Client: The target is a ricin B lectin domain-containing protein from Orbiliaceae.

Target sequence: MPESGNTYKIVNHKNGTALDLSGSDGVSVTGWDSHDGDNQKWTLNEEDGLWVIINVATGKFLAPEGGDEGNSVVGGEEPFQWDIRNEGDDEGLWRIFVPHSHLNLDLDSQGEDDIPAGARVQLWGQWAGDNQVWRLEDA

Starting minibinder sequence: VDYSERYEDFSPEEREEALEDLRELLEKIRENLEKLRAGEEISSEYTSDDPYLERIYAAAKTEEKAERAEEKLEEMIEELQ

Here is the predicted structure of the unmutated complex.
């Protein structure tokens, strides 16, 4: 499990991009080329077995815009509690779910095997694709 | 079929069933997408005993969401083939 109060880079297992809150609009969340900017750093705070994910640069919360497949995940003004689960037996691989749901954080492939930098992050029902698997790197 | 399972764990029968079901859903999404792009009401009938597939269909009722569903279904089919 991640440690409450620790700060991480959240890195997509499929293409190695980091969860990035756009410095330009302060709302858009994408998978971006990894760098040392605070907008790619997220503090994870545990609340009753669920996790609030907070952008270091802005204090905004990782949150979905809606509750269905295909809805974007963005930097929001109100906290959202995520259910972080280990991916199978692999230590250090994680999925990030809407609580009590099949919906998890999905780096949008746009139908491409090679997901480019700048791909949006969305909710999608769990499937075997590695674009829904994330690594937490100490930042 | 449990779409969250690793594909190496699918039996040949499960893989064939999953491909058939995904392709059927993809065709319905494409029919709806064509109507949505033309500004027409979608009227494709689709039902599945699999709640996973039902939710995908139910969410894909705008042009943007139908395009996302098409792309995702194509990816899933490619991975299973």
């Amino acid at each position: 499990m991640p440690e409450s109060g620790n700060t991480y880079k959240i890195v997509n297992h499929k293409n190695g991009t980091a969860l990035d809150l756009s410095g330009s609009d302060g709302v858009s969340v994408t998978g971006w080329d990894s760098h040392d900017g605070d907008n790619q750093k997220w503090t994870l705070n545990e609340e009753d077995g669920l996790w609030v994910i907070i952008n270091v640069a802005t204090g905004k919360f990782l949150a979905p815009e809606g509750g269905d497949e295909g809805n974007s995940v963005v930097g929001g003004e109100e906290p959202f509690q995520w259910d972080i689960r280990n991916e199978g037996d692999d230590e250090g691989l994680w999925r990030i779910f809407v609580p009590h749901s099949h919906l998890n954080l999905d780096l949008d492939s746009q139908g491409e095997d090679d997901i480019p930098a700048g791909a949006r992050v969305q909710l999608w029902g769990q499937w075997a694709g590695d674009n829904q698997v994330w690594r937490l790197e100490d930042a | 079929v449990d779409y969250s399972e690793r594909y190496e764990d699918f039996s040949p029968e499960e893989r064939e069933e999953a491909l058939e079901d995904l392709r059927e859903l993809l065709e319905k999404i494409r029919e709806n997408l064509e109507k949505l792009r033309a500004g027409e009401e979608i009227s494709s009938e689709y039902t599945s005993d699999d709640p996973y597939l039902e939710r995908i269909y139910a969410a894909a009722k705008t042009e943007e969401k139908a395009e996302r569903a098409e792309e995702k279904l194509e990816e899933m089919i490619e991975e299973l083939q």

Consultant: The structures and binding effects here are plausible, but all are computed, not measured.

Client: Is there any binding benefit from K72→E in the binder?

Consultant: None, it's a predicted liability. K72, on helix 3, forms a salt bridge with the target's D106 and rests against its W124. With glutamate, the binder has no reliable placement, probably because an attraction to D106 becomes a repulsion. The starting sequence remains the working design.

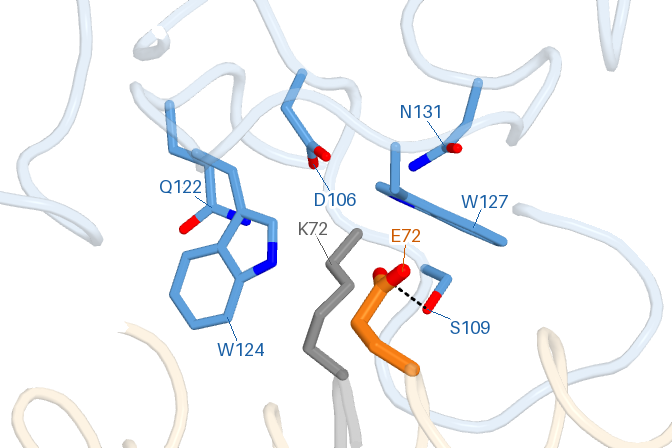
K72→E, with the old side chain in gray, the new one in orange, and target residues including D106 and W124 in blue. Throughout, dashed lines are the polar contacts of just the one model drawn; only those that persist from model to model count as bonds in the text.

Client: Does K72→V leave the target bound more firmly than the working design does?

Consultant: No, less firmly, by prediction, and the binding arrangement is uncertain. Valine brings no negative charge, but it is short and cannot pair with the target's D106. That suggests losing the lysine is costly even without added repulsion.

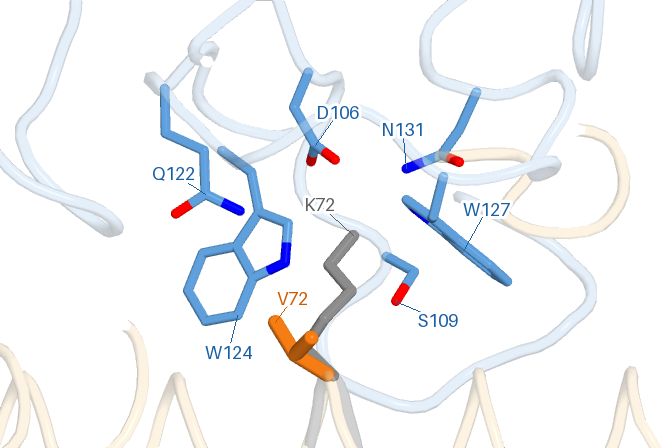
K72→V, overlaid on the earlier pose, with target residues D106 and W124.

Client: Is the E75→P variant a weaker or stronger partner for the target?

Consultant: Weaker, it appears from the prediction. E75, on helix 3, hydrogen-bonds to the target's S109 and lies against its W127. The variant finds no convincing fit. Proline cannot make that side-chain bond and tends to disrupt helices, so either effect could be responsible.

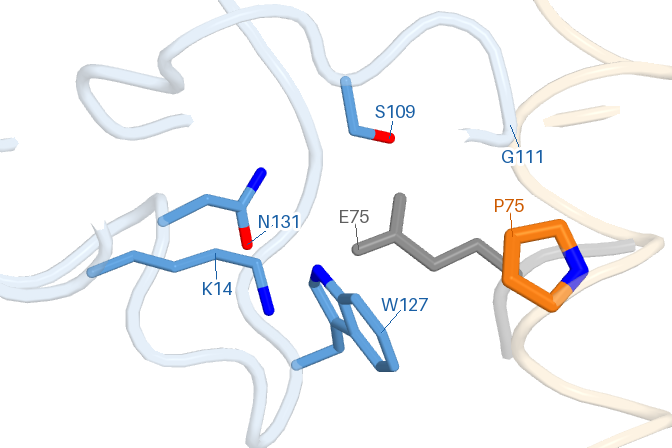
E75→P, with target residues S109, W127 and N131.

Client: Is R68→E a favourable change for binding the target?

Consultant: No, it's predicted to be unfavourable. R68, on helix 3, hydrogen-bonds to the backbone of the target's G70 and lies against its R120 despite their shared positive charge. Glutamate might seem a better neighbour for R120, yet the complex becomes poorly defined. Arginine's reach and ability to donate hydrogen bonds may outweigh the repulsion.

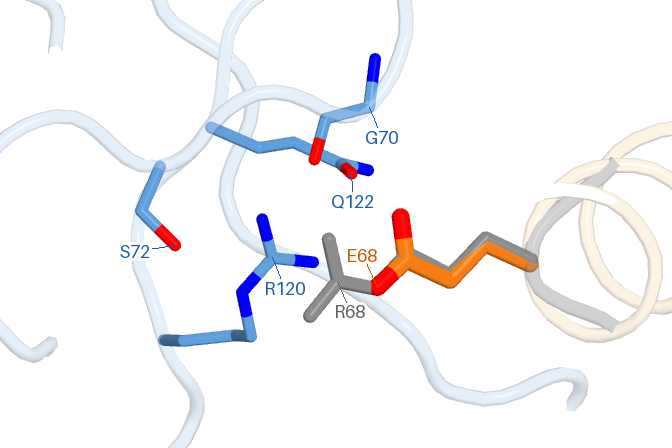
R68→E, overlaid on the earlier pose, with target residues G70 and R120.

Client: What does E5→I do to the strength of the complex?

Consultant: Nothing notable is predicted. E5 sits in the loop near the binder's N-terminus and only grazes the target's A128. Isoleucine does the same, so its hydrophobic surface seems to find little to cover. The working design keeps E5.

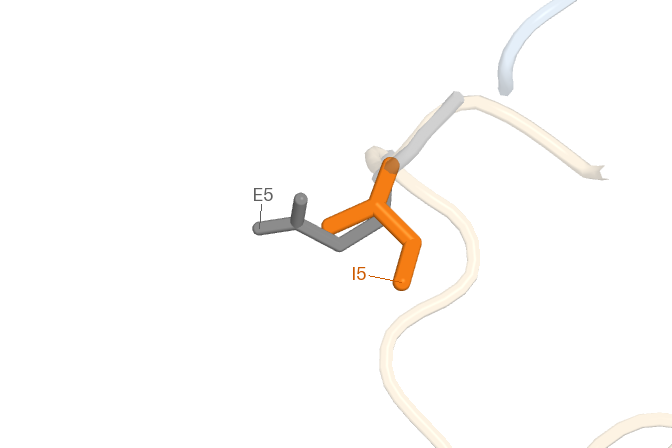
E5→I, with no target residue close enough to draw.

Client: Would K65→F be a step backward for this binder?

Consultant: Yes, predicted binding worsens. K65, on helix 3, hydrogen-bonds to the target's N71, in a loop that also carries the acidic D68 and E69. With phenylalanine, no dependable arrangement emerges. An uncharged ring unable to donate that bond is probably a poor match for so polar a loop.

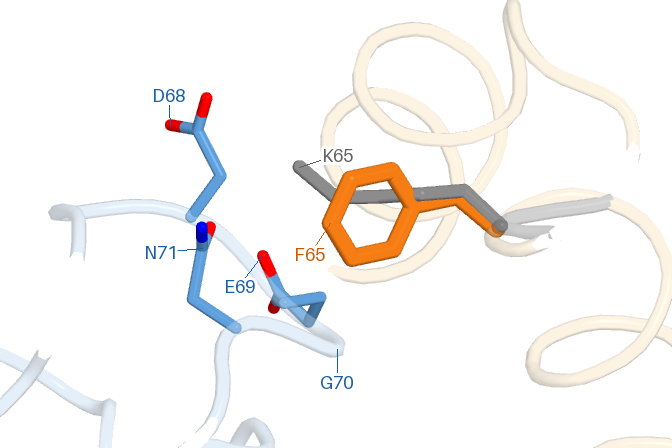
K65→F, overlaid on the earlier pose, with target residues D68 to N71.

Client: Does K72→N bring any binding benefit?

Consultant: None, it's a computed liability, and the binder's position is left in doubt. Asparagine is polar, but it lacks lysine's charge for the target's D106 and its long carbon chain for the target's W124. Alongside glutamate and valine, it suggests that this site needs positive charge, reach, or both.

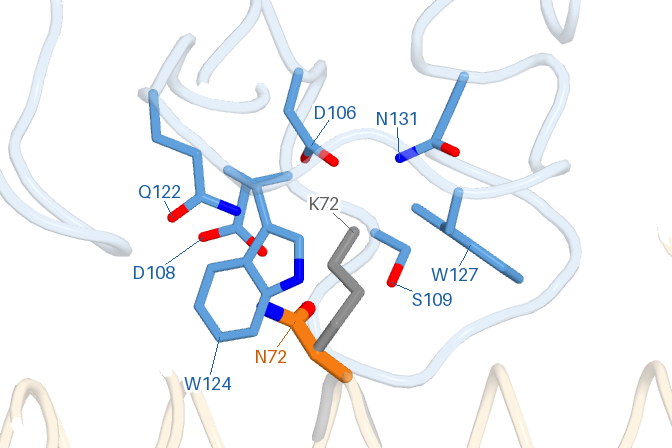
K72→N, overlaid on the earlier pose, with target residues D106, Q122 and W124.

Client: Is the target held more firmly with Y52→L than with the working design?

Consultant: No, less firmly, as modelled. Y52, on helix 2, sits against the target's G125 and hydrogen-bonds to its backbone. The leucine variant cannot be placed with confidence. Glycine leaves its backbone accessible, which may suit a flat ring tipped with a hydroxyl better than a branched hydrocarbon.

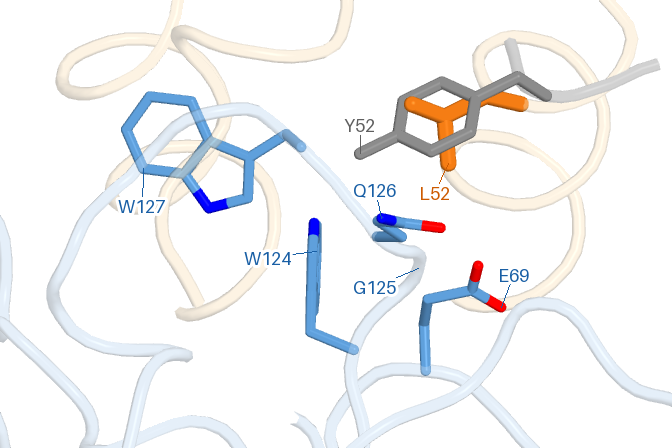
Y52→L, overlaid on the earlier pose, with target residues W124 and G125.

Client: Does Y7→A make the binder a weaker or stronger partner?

Consultant: Weaker, the prediction suggests. Y7, in the binder's N-terminal loop, leans on the target's W127 and A128. With alanine, the docking is uncertain. Lost contact surface or a looser loop could explain it, though this variant alone cannot show that the ring is required.

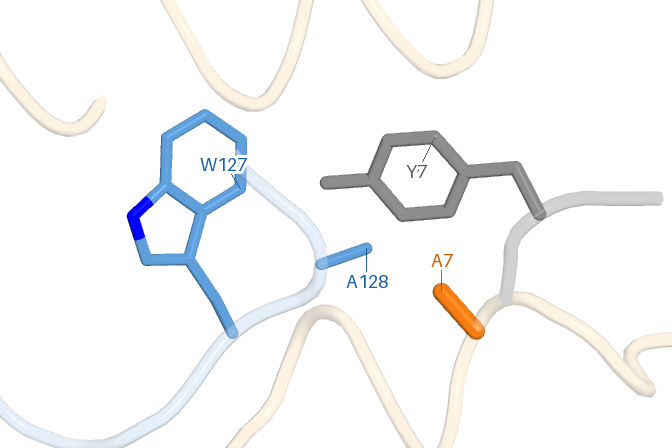
Y7→A, overlaid on the earlier pose, with target residues W127 and A128.

Client: Could you say whether E5→R is favourable for binding?

Consultant: It's unfavourable in the prediction, with no well-defined complex. The change reverses a charge in the binder's loop, but E5 only brushes the target's A128, so the contacts don't explain the loss.

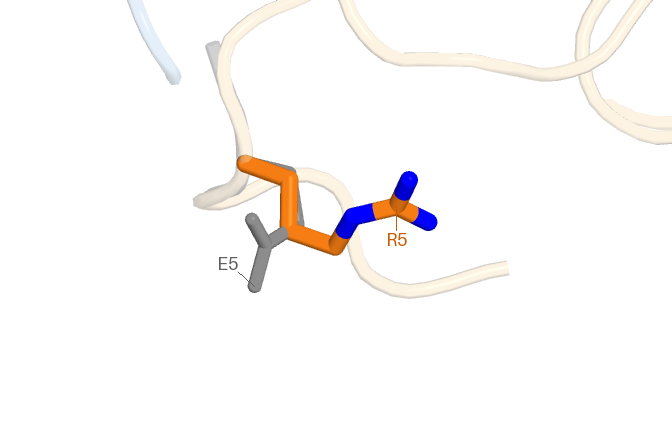
E5→R, with no target residue near enough to show.

Client: How does Y7→P affect the strength of the complex?

Consultant: It's predicted to strengthen it greatly, and this variant becomes the working design. P7 gives up tyrosine's contact with the target's W127 but stays against A128. Elsewhere, the binder's K65 gains a hydrogen bond to the backbone of the target's E69 and settles against G70, while the binder's E79 is no longer close to the like-charged target residue D113. Proline restricts the backbone, so it may hold the loop in a useful shape, as alanine would not.

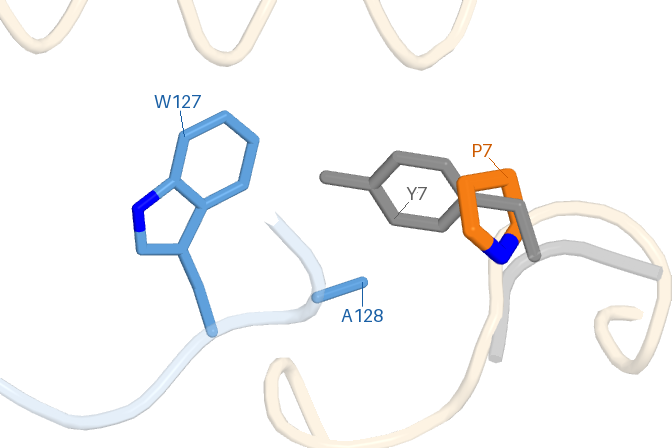
Y7→P, with target residues W127 and A128.

Client: Would E78→R set this binder back?

Consultant: No, it's a large predicted step forward. E78, on helix 3, has no lasting contact with the target. Arginine lies against the target's D113, forms a salt bridge with it and hydrogen-bonds to the backbone of G111. A long, positive side chain seems well suited to this acidic loop. The binder's Y52 also gains a hydrogen bond to the target's W124, although the binder's E79 is near D113 again. The working design now carries Y7→P/E78→R.

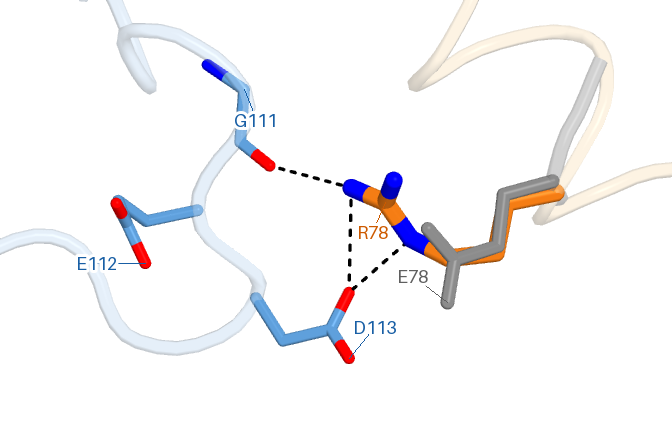
E78→R, with target residues G111, E112 and D113.

Client: Any binding benefit from E75→H?

Consultant: None, it's a severe predicted liability. Glutamate bonds to the target's S109 and rests on its W127, whereas histidine leaves the complex unresolved. Histidine is far easier for a helix to accommodate than proline, so the losses with both suggest that glutamate's own shape or charge matters.

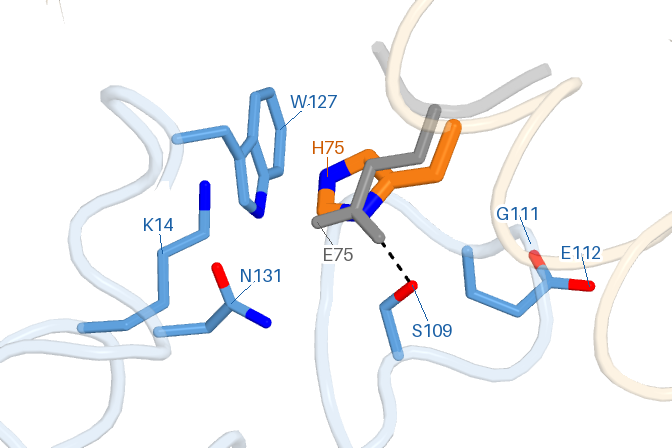
E75→H, with target residues K14, S109, W127 and N131.

Client: Compared with the working design, does E71→D hold the target more firmly?

Consultant: Yes, more firmly, by prediction. On helix 3, aspartate keeps the same contacts as glutamate, touching the target's Q110 and sitting near the like-charged D108. The new contact is a turn away, where the binder's E75 gains a hydrogen bond to the target's N131. The shorter side chain may let this stretch fit more closely. The working design becomes Y7→P/E71→D/E78→R.

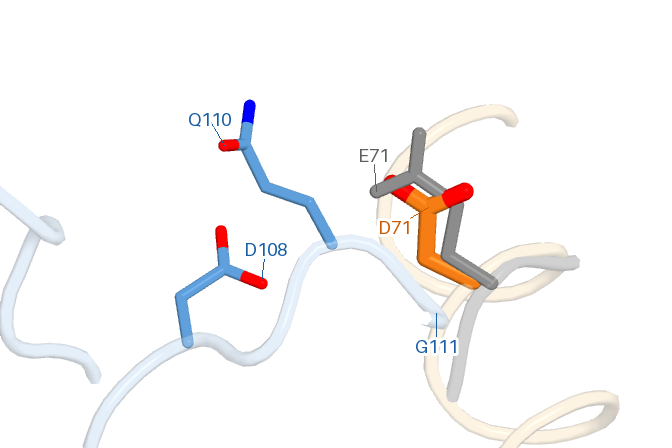
E71→D, with target residues D108, Q110 and G111.

Client: On this working design, does R68→E give a weaker or stronger partner?

Consultant: Much weaker, it appears from the modelling. R68 here lies against the target's G70 and R120 and still bonds to the G70 backbone. Glutamate again leaves no trustworthy placement, which supports the idea that these contacts are worth more than a charge match with R120.

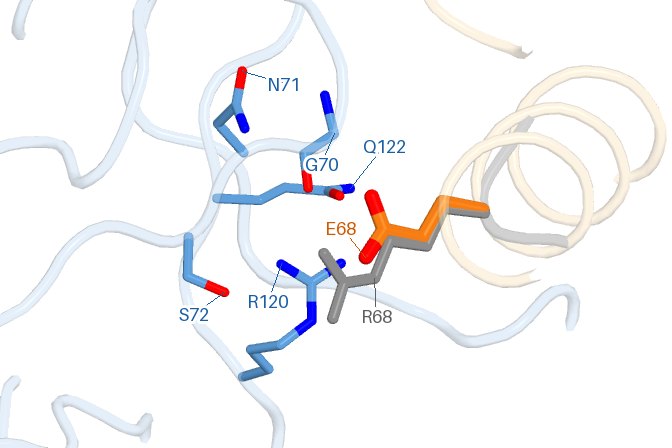
R68→E, overlaid on the earlier pose, with target residues G70, N71 and R120.

Client: Is K65→E a favourable change for binding?

Consultant: No, it's predicted to be highly unfavourable. K65 bonds to the backbone of the target's E69 and touches G70, while glutamate makes no stable contact. The binder's A59 also loses touch with E69, and its R68 no longer lies against G70. The acidic target loop probably repels glutamate, which, like phenylalanine, cannot replace lysine as a hydrogen-bond donor.

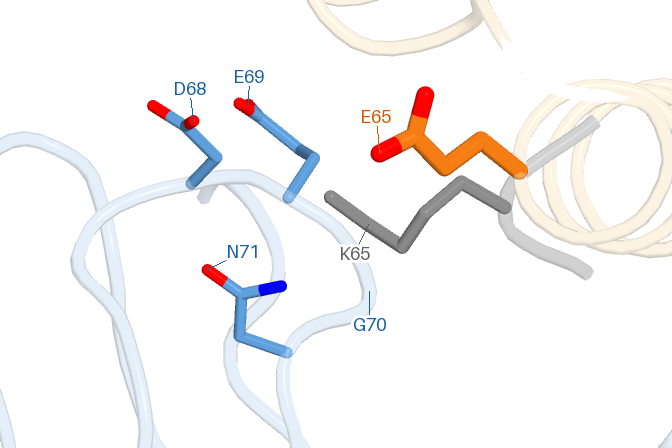
K65→E, with target residues D68, E69, G70 and N71.

Client: What does S4→L do to the strength of the complex?

Consultant: It weakens it sharply in the prediction. S4, in the binder's N-terminal loop, nestles against the target's Q126. With leucine, there is no clear binding arrangement. The bulkier, nonpolar side chain may crowd that spot or disturb the neighbouring backbone hydrogen bond between the binder's Y3 and the target's A128.

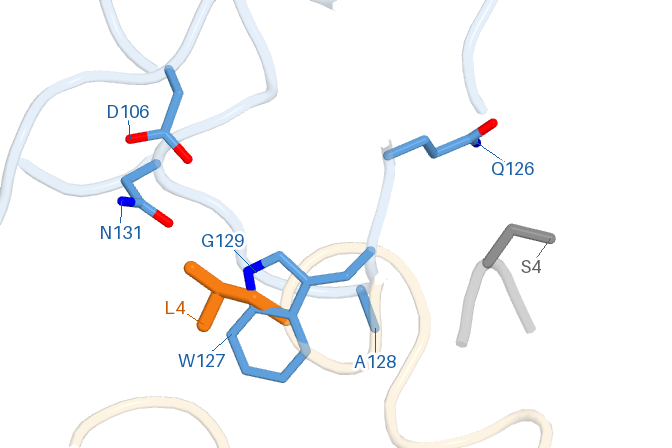
S4→L, overlaid on the earlier pose, with target residues Q126, W127 and A128.

Client: Would E5→I be a step backward for the current working design?

Consultant: Yes, predicted binding worsens greatly. E5 still only skims the target's A128, yet isoleucine now leaves the docking uncertain, and the contacts don't say why. The same change is about neutral in the starting sequence, so tolerance in one design need not carry over to another.

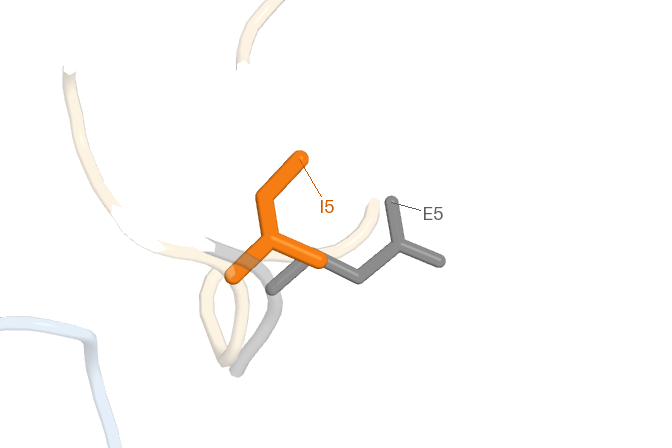
E5→I, overlaid on the earlier pose, with no target residue close enough to draw.

Client: Which design comes out best overall?

Consultant: The Y7→P/E71→D/E78→R variant, which has a confidently modelled interface and is predicted to bind far better than the start.

Its sequence: VDYSERPEDFSPEEREEALEDLRELLEKIRENLEKLRAGEEISSEYTSDDPYLERIYAAAKTEEKAERAEDKLEEMIRELQ

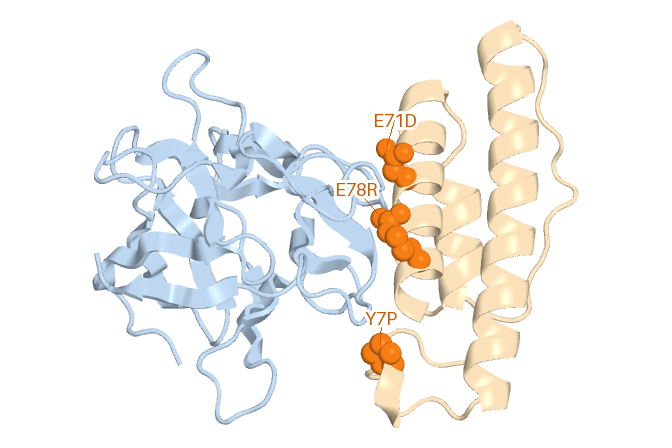
The whole final complex, with the target in pale blue, the binder in pale orange and the side chains changed by Y7→P/E71→D/E78→R as orange spheres.

Client: What does this target want from a binder?

Consultant: The predictions favour long, positive side chains at particular places on the binder's helix 3. K72 and R78 pair with the target's D106 and D113, while K65 and R68 hydrogen-bond to the target's backbone at E69 and G70. Acidic residues have a place on that helix too: glutamate at 75 bonds to the target's S109 and N131, and aspartate is preferred to glutamate at 71.

The target's tryptophans supply a packing surface, with the binder's I56 and K72 against W124 and its E75, M76 and E79 against W127, though I56, M76 and E79 are not varied here. On helix 2, tyrosine is favoured at 52, where it bonds to the target's W124 and G125. The binder's N-terminal loop does best with a small serine at 4 and a rigid proline at 7, against the target's Q126 and A128.

The predictions argue against acids at binder positions 65, 68 and 72, phenylalanine at 65, shorter neutral residues at 72, proline or histidine at 75, leucine at 4 or 52, and alanine at 7. They also favour keeping the binder's E5, however little of the target it touches.